Designing a minibinder against the toluene tolerance protein

The target was the toluene tolerance protein from Alphaproteobacteria, or possibly one domain of it.

Target sequence: MRKVLLYFISLFIIFNTQYANANKDNAKNWLNNEIKKIIDMYRNDDIDTITKLDAIESAINNSFAGTGIARYVAGEAWKISSKELQDEFVILFKEHLYLTIGSLMQGYSNQEYELTDSRNDKNEGVYLIDMEIRQNDQKTMVTWRIKESKTRFYVIDLIVADISLVYTKKDEFKSLLKKVDNNLAELNMLLKKQNIESYNNLVN

Starting binder sequence: LADDTDDEIQRAAQFILDFFAGPPNPDYLAASREAAANDPRAFLEKLREISKGGYSPEYLREVRRETGDIN

The predicted pose of the binder on its target:
Amino acid sequence: MRKVLLYFISLFIIFNTQYANANKDNAKNWLNNEIKKIIDMYRNDDIDTITKLDAIESAINNSFAGTGIARYVAGEAWKISSKELQDEFVILFKEHLYLTIGSLMQGYSNQEYELTDSRNDKNEGVYLIDMEIRQNDQKTMVTWRIKESKTRFYVIDLIVADISLVYTKKDEFKSLLKKVDNNLAELNMLLKKQNIESYNNLVN
Amino acid sequence: LADDTDDEIQRAAQFILDFFAGPPNPDYLAASREAAANDPRAFLEKLREISKGGYSPEYLREVRRETGDIN
């Protein structure tokens, strides 16, 4: 009895270790496929900029925790605002994200990249995927934080030099919200104006 | 940061500045560019302080709400 129980306990430990390793590898493979779709499109000079941006918008909407990030970034201003202002902010913030990624793609999409590692995060169902961006002998490391939920994966952060880009956005918007006295309607007007300018700079 | 070369530090700072490009808060970008130009290690260390301790309970709740793990 005791020997059989120790055998089953040992098998359970081995199985859970193999399962955890398979899931981090699944997250890496999923992310590689998502990045490849966008990179291949940006490297195709026959595809226009608007179509490239639409693909990034679709990726943000389908694969990023963009609503959760937006709500976090808005902080206390979210809590005191109407549903209509909240919904508008989510739309405008997601636009800001895909325009930001579109701008990055113009500067970085022609560099070589490789997903070099996958690790378990301390939070269950969260994985860290390292991406190396190379130009000549120079390297830039970007780490993707991926959350698994049910049947799919979500991007929940990008990390550069141990710096969370979600937290840097929170800090940027906290500074902006302070200037507008936590008025989400004022923030939405400023963000809409900036999004129009950013779009025009990318397309024109 | 202490173990990274000056070139590695400069590339990380530049990537983060590129991530800030086109912000609704131009004063934040201008201050960030100034800080990175003056001392890119100090700039990154200041931003690293914001990221210390992992994710806040508030952020994790919002992620879990969107991904269907909680209400």

All structures and effects on binding described here were computed, and none was measured.

Candidate 1. The first edit was L to D at position 44, in the binder's third helix, where the leucine lay against target I163. Predicted affinity was far lower than for the starting design, which remained the reference. The binder took a different pose, with D44 forming a salt bridge to target K169 but also sitting near the like charge of target E172. Placing a charge where a hydrophobic contact had been probably made the original pose unfavorable.

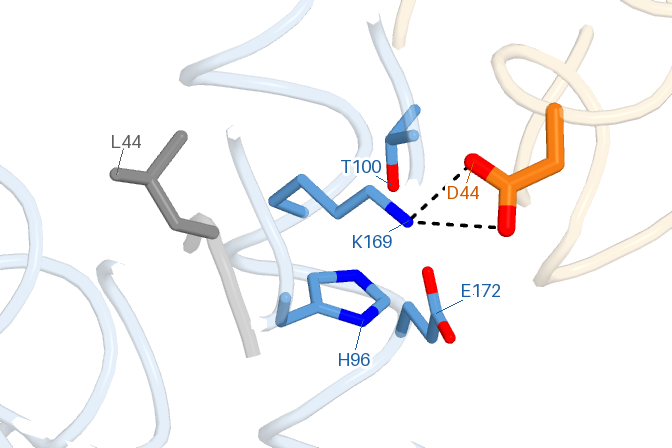
L to D at position 44, with the old binder laid onto the new pose, the old side chain in gray, the new one in orange, and target H96, T100, K169 and E172 in blue. In every panel, a dashed line is a polar contact in that particular model; the discussion ignores those that don't recur across predictions.

Candidate 2. Two edits came together: Y to I at position 28 and L to S at position 44. In helix 2, the tyrosine had hydrogen-bonded to target D171 and rested on D171 and E172, while the leucine had touched target I163. Predicted binding was greatly reduced. The binder could not be placed reliably, so its new contacts were unknown, and the loss could not be assigned to either edit alone.

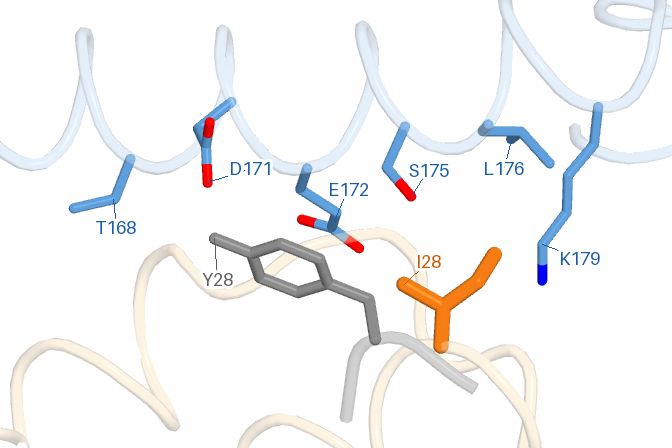
Y to I at position 28, with the variant laid onto the earlier design's pose near target D171, E172 and S175.

Candidate 3. In helix 4, the edit L to M at position 60 replaced a leucine that only grazed target N123. This candidate was superior by the score and became the reference, so M60 was carried forward. The methionine packed against target N123 and I156, probably because its longer, unbranched chain reached surface that leucine could not. New hydrogen bonds from binder R11 and the backbone of binder Y55 may also have contributed.

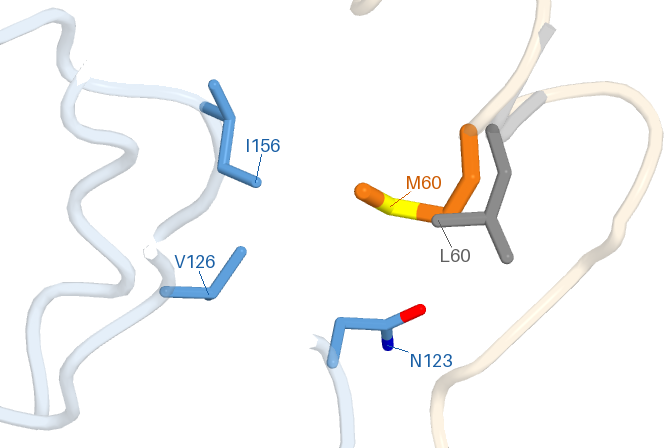
L to M at position 60, beside target N123, V126 and I156.

Candidate 4. The edit Y to R at position 55 lay in the loop before helix 4. The tyrosine had contacted target D121, K122 and R145, hydrogen-bonding to D121 and, through its backbone, to target Y167. Predicted binding was essentially unchanged, and the edit was not kept. The arginine formed a salt bridge with target D162, while binder S56 lost its contacts with Y167. These gains and losses plausibly cancelled.

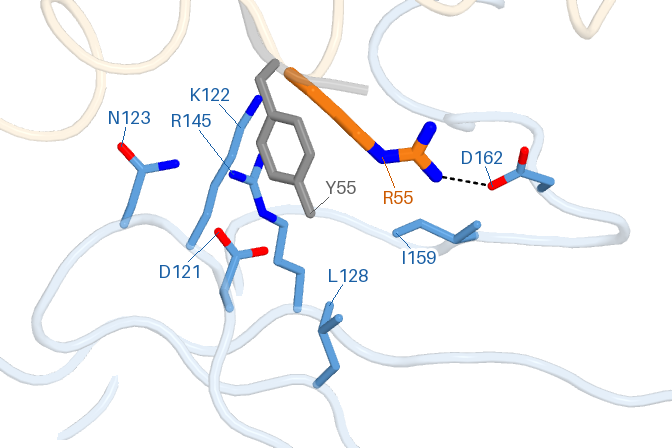
Y to R at position 55, with target D121, K122, R145 and D162.

Candidate 5. The edit R to E at position 48 reversed the charge of a helix 3 residue that lay against target D162 and formed a salt bridge with it. The result was far inferior to the reference by the score. The glutamate remained close to D162, so the likely cause was that an attraction had become a repulsion between two acidic groups.

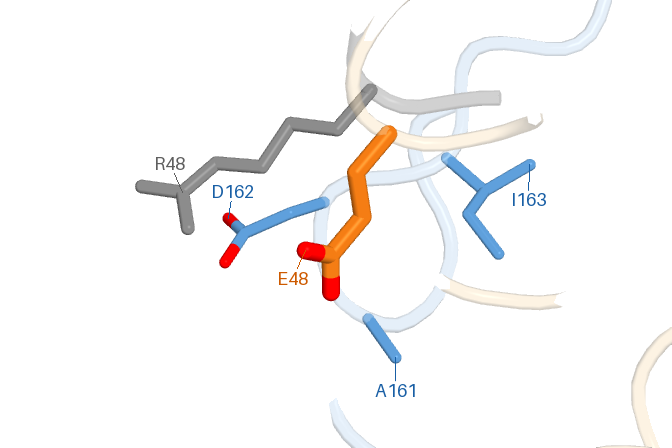
R to E at position 48, next to target A161, D162 and I163.

Candidate 6. Also in helix 3, I to R at position 50 replaced an isoleucine that rested on target Y167 and D171. Predicted affinity stayed about level, and the reference was retained. The arginine still touched Y167 and added a salt bridge to D171. Its aliphatic stem apparently stood in for isoleucine, while the new ion pair may have done little more than repay the cost of removing water from the charges.

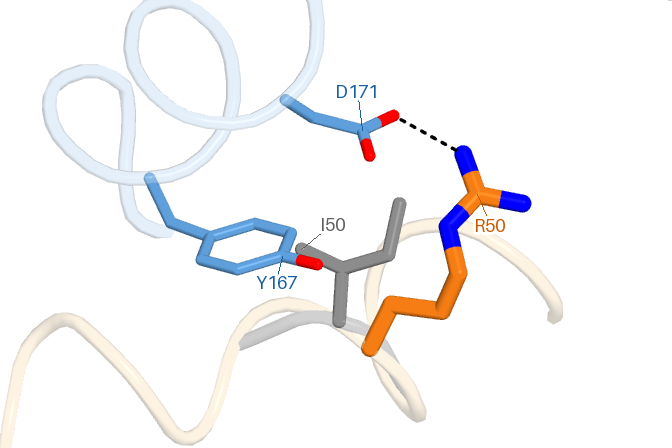
I to R at position 50, with target Y167 and D171.

Candidate 7. The edit T to D at position 67 lay at the end of helix 4, where threonine touched target S149 and Y154 and made a backbone hydrogen bond to S149. Predicted binding was reduced. The aspartate nevertheless contacted both residues, hydrogen-bonded to S149 and gained a salt bridge with target R152. These local contacts did not explain the decline.

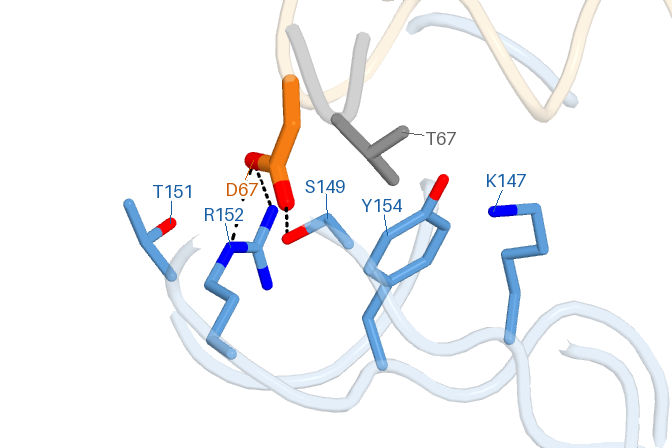
T to D at position 67, among target K147, S149, R152 and Y154.

Candidate 8. The edit E to D at position 62 shortened a helix 4 side chain that lay against target G68 and R71 and formed a salt bridge with R71. Predicted affinity was lower. The aspartate preserved the salt bridge but no longer reached G68, suggesting that reach and packing mattered here beyond charge alone.

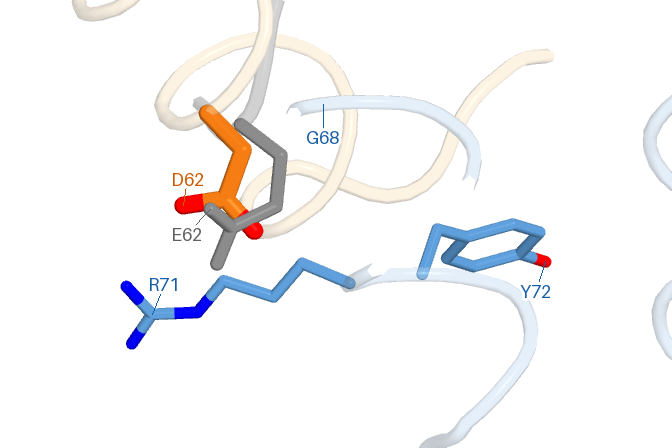
E to D at position 62, beside target G68, R71 and Y72.

Candidate 9. The edit T to K at position 67 put a long, positive side chain in place of the threonine next to target S149 and Y154. Predicted binding was sharply reduced, and no dependable pose emerged. Crowding or repulsion from target K147 and R152 was a possible cause. Since aspartate had also fared worse, the site seemed to prefer a small, neutral residue.

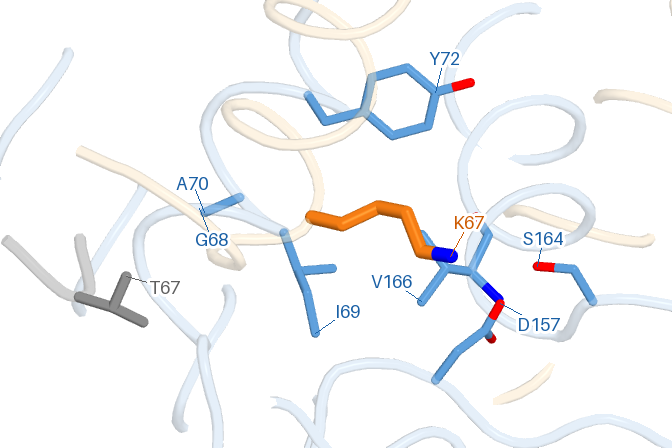
T to K at position 67, with the variant laid onto the earlier design's pose and target G68, I69, Y72 and D157 drawn.

Candidate 10. In helix 2, D to K at position 27 reversed the charge of a residue paired with target K179. By the score this candidate was about equal to the reference, which stayed in place. The lysine made no lasting contact with the target. The original salt bridge was probably worth little, and a flexible lysine could presumably turn away into solvent.

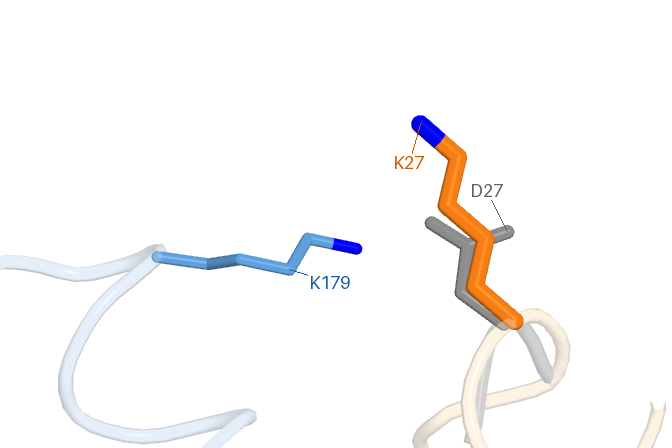
D to K at position 27, with target K179.

Candidate 11. The edit P to R at position 24 lay in the loop after helix 1, where proline nestled among target F173, L176, L191 and Q194. Predicted affinity was much lower. The arginine contacted target H96 and Q194, with a hydrogen bond to each, but had left all three hydrophobic residues. Polar contacts apparently could not replace that snug nonpolar fit, and the loop may also have lost rigidity.

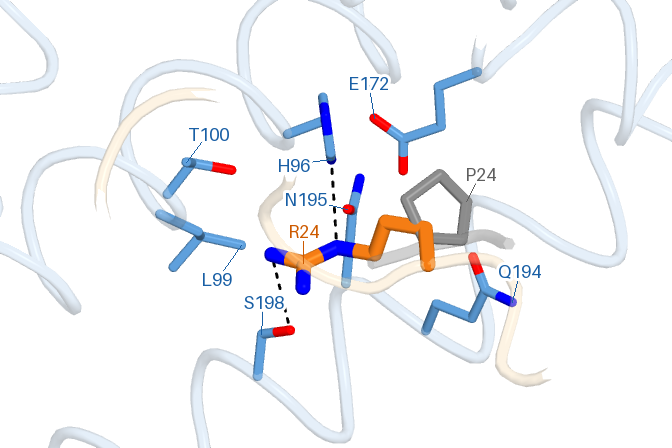
P to R at position 24, near target H96, T100, E172 and Q194.

Candidate 12. Next in that loop, N to S at position 25 replaced an asparagine that hydrogen-bonded to target S175 and K179 and leaned on L176. The candidate was inferior by the score. Serine only brushed target E172, L176 and K179, and was probably too short to maintain the amide's hydrogen bonds.

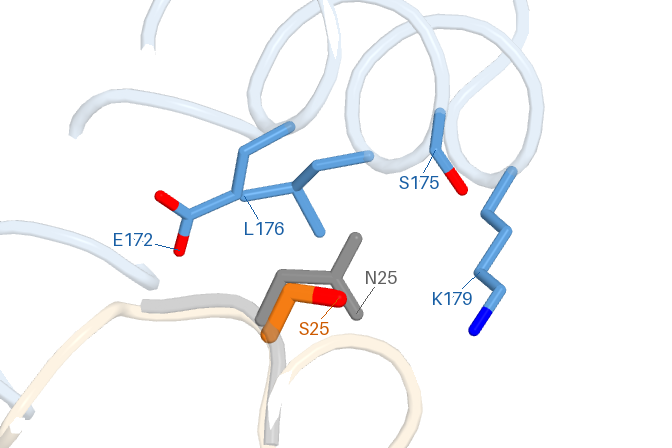
N to S at position 25, with target E172, S175, L176 and K179.

Candidate 13. The edit R to H at position 64 removed a helix 4 arginine that hydrogen-bonded to target N123. There was no clear change in predicted binding, and the edit was not carried forward. The histidine lay against target K147 instead, which suggested an even exchange of modest contacts.

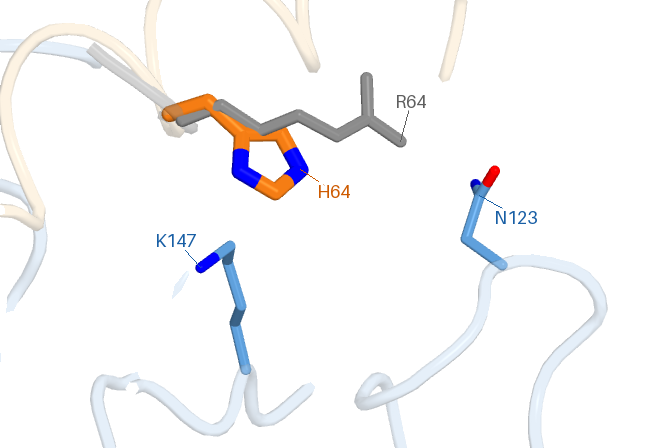
R to H at position 64, beside target N123 and K147.

Candidate 14. The edit E to Y at position 62 put an aromatic ring in place of the glutamate that touched target G68 and paired with target R71. Predicted affinity held roughly steady, and the reference kept its glutamate. The tyrosine gave up the salt bridge but packed against target G68, I69, Y72 and I156 and hydrogen-bonded to the backbone of I156. Taken with candidate 8, this implied that broader packing could substitute for the charge.

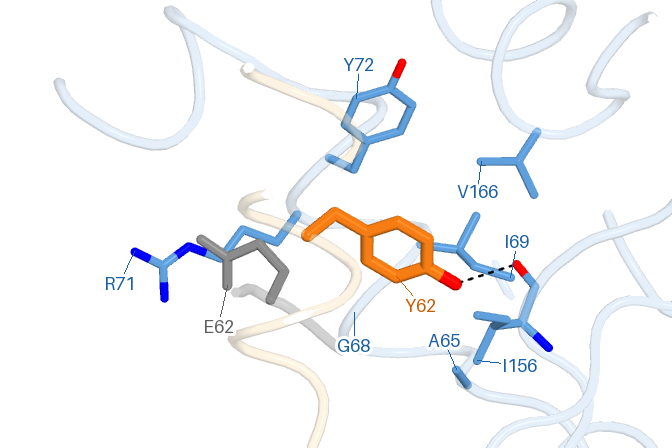
E to Y at position 62, among target G68, I69, R71, Y72 and I156.

Candidate 15. The edit N to M at position 25 placed a nonpolar chain where asparagine had bonded to target S175 and K179. Compared with the reference, predicted binding was reduced. Methionine retained the contact with target L176 but made neither hydrogen bond. As with serine, the missing polar interactions were the likely cause.

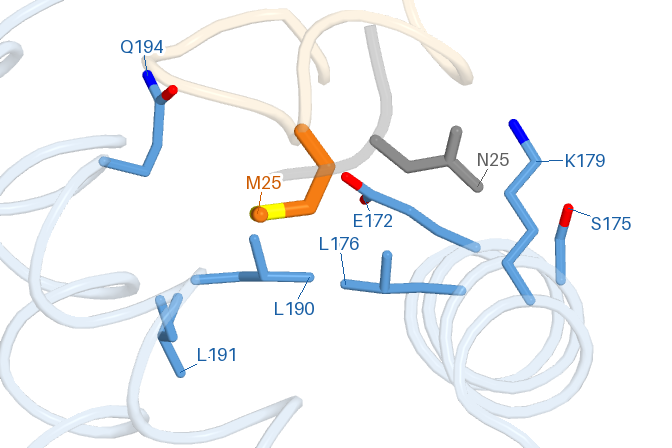
N to M at position 25, near target S175, L176, K179 and L191.

Candidate 16. The edit P to S at position 23 replaced a loop proline that made only glancing contact with target E172 and Q194. Predicted affinity was higher, and this candidate, carrying S23 and M60, became the reference. The serine hydrogen-bonded to E172, a plausible source of the gain. Unlike its neighbor at binder position 24, this proline had offered little packing to lose.

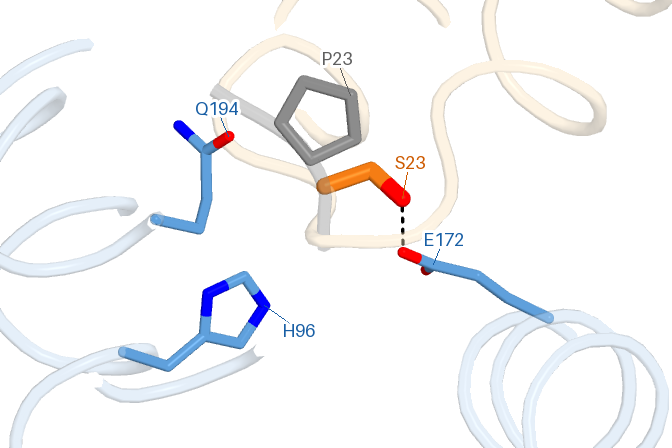
P to S at position 23, with target H96, E172 and Q194.

Candidate 17. The edits F to L at position 20 and Y to A at position 55 were made together. The phenylalanine in helix 1 had rested on target T168, while the loop tyrosine had touched target D121 and R145 and hydrogen-bonded to D121. Predicted binding was improved, and both edits were kept. Binder L20 only skimmed target T168 and E172, while binder A55 stayed against R145 and made a backbone hydrogen bond to target N123. Nearby, binder F19 gained contact with T168, and binder F15 exchanged target T140 and V142 for L104. The smaller side chains may have let the binder settle differently, but neither edit was tested alone.

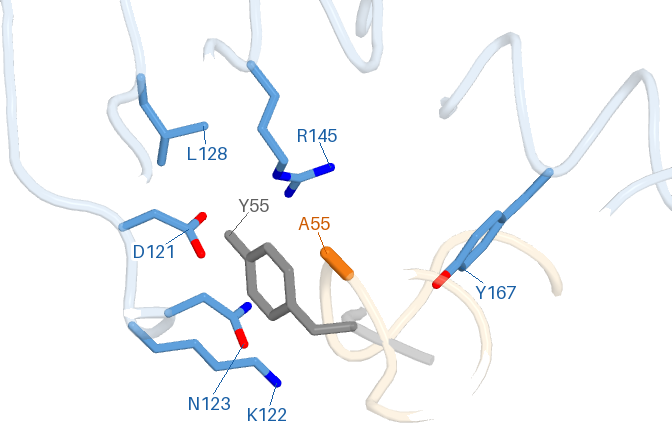
Y to A at position 55, among target D121, N123, R145 and Y167.

Candidate 17 was the best design overall and was far superior to the start by the score. It carried L20, S23, A55 and M60, and its interface was predicted with confidence.

Final binder sequence: LADDTDDEIQRAAQFILDFLAGSPNPDYLAASREAAANDPRAFLEKLREISKGGASPEYMREVRRETGDIN

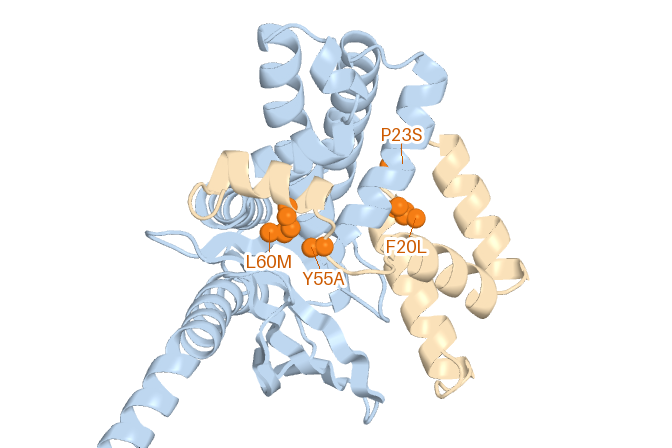
The whole final complex, with the target in pale blue, the binder in pale orange and the side chains that differ from the start as orange spheres.

Overall, the predictions favored nonpolar anchors supported by well-placed polar groups. The clearest preferences on the binder were proline at position 24 against target F173, L176 and L191, leucine at 44 against target I163, and a positive side chain at 48 facing target D162. Beside the proline, they favored serine at 23 to bond with target E172 and asparagine at 25 to bond with target S175 and K179. In helix 4, they favored methionine at 60 reaching target I156, a residue at 62 long enough to touch target G68, and a small, neutral threonine at 67. Binder F15, F19, Y28 and Y59 supplied aromatic packing in the model, although none was edited on its own.

The predictions tolerated the single edits tried at binder positions 27, 50, 55 and 64, and favored smaller residues at 20 and 55 as a pair. They argued against an acid at 44 or 48, arginine at 24, either charge at 67, loss of the amide at 25 and shortening of the acid at 62. A new salt bridge was never enough to raise predicted affinity in this series.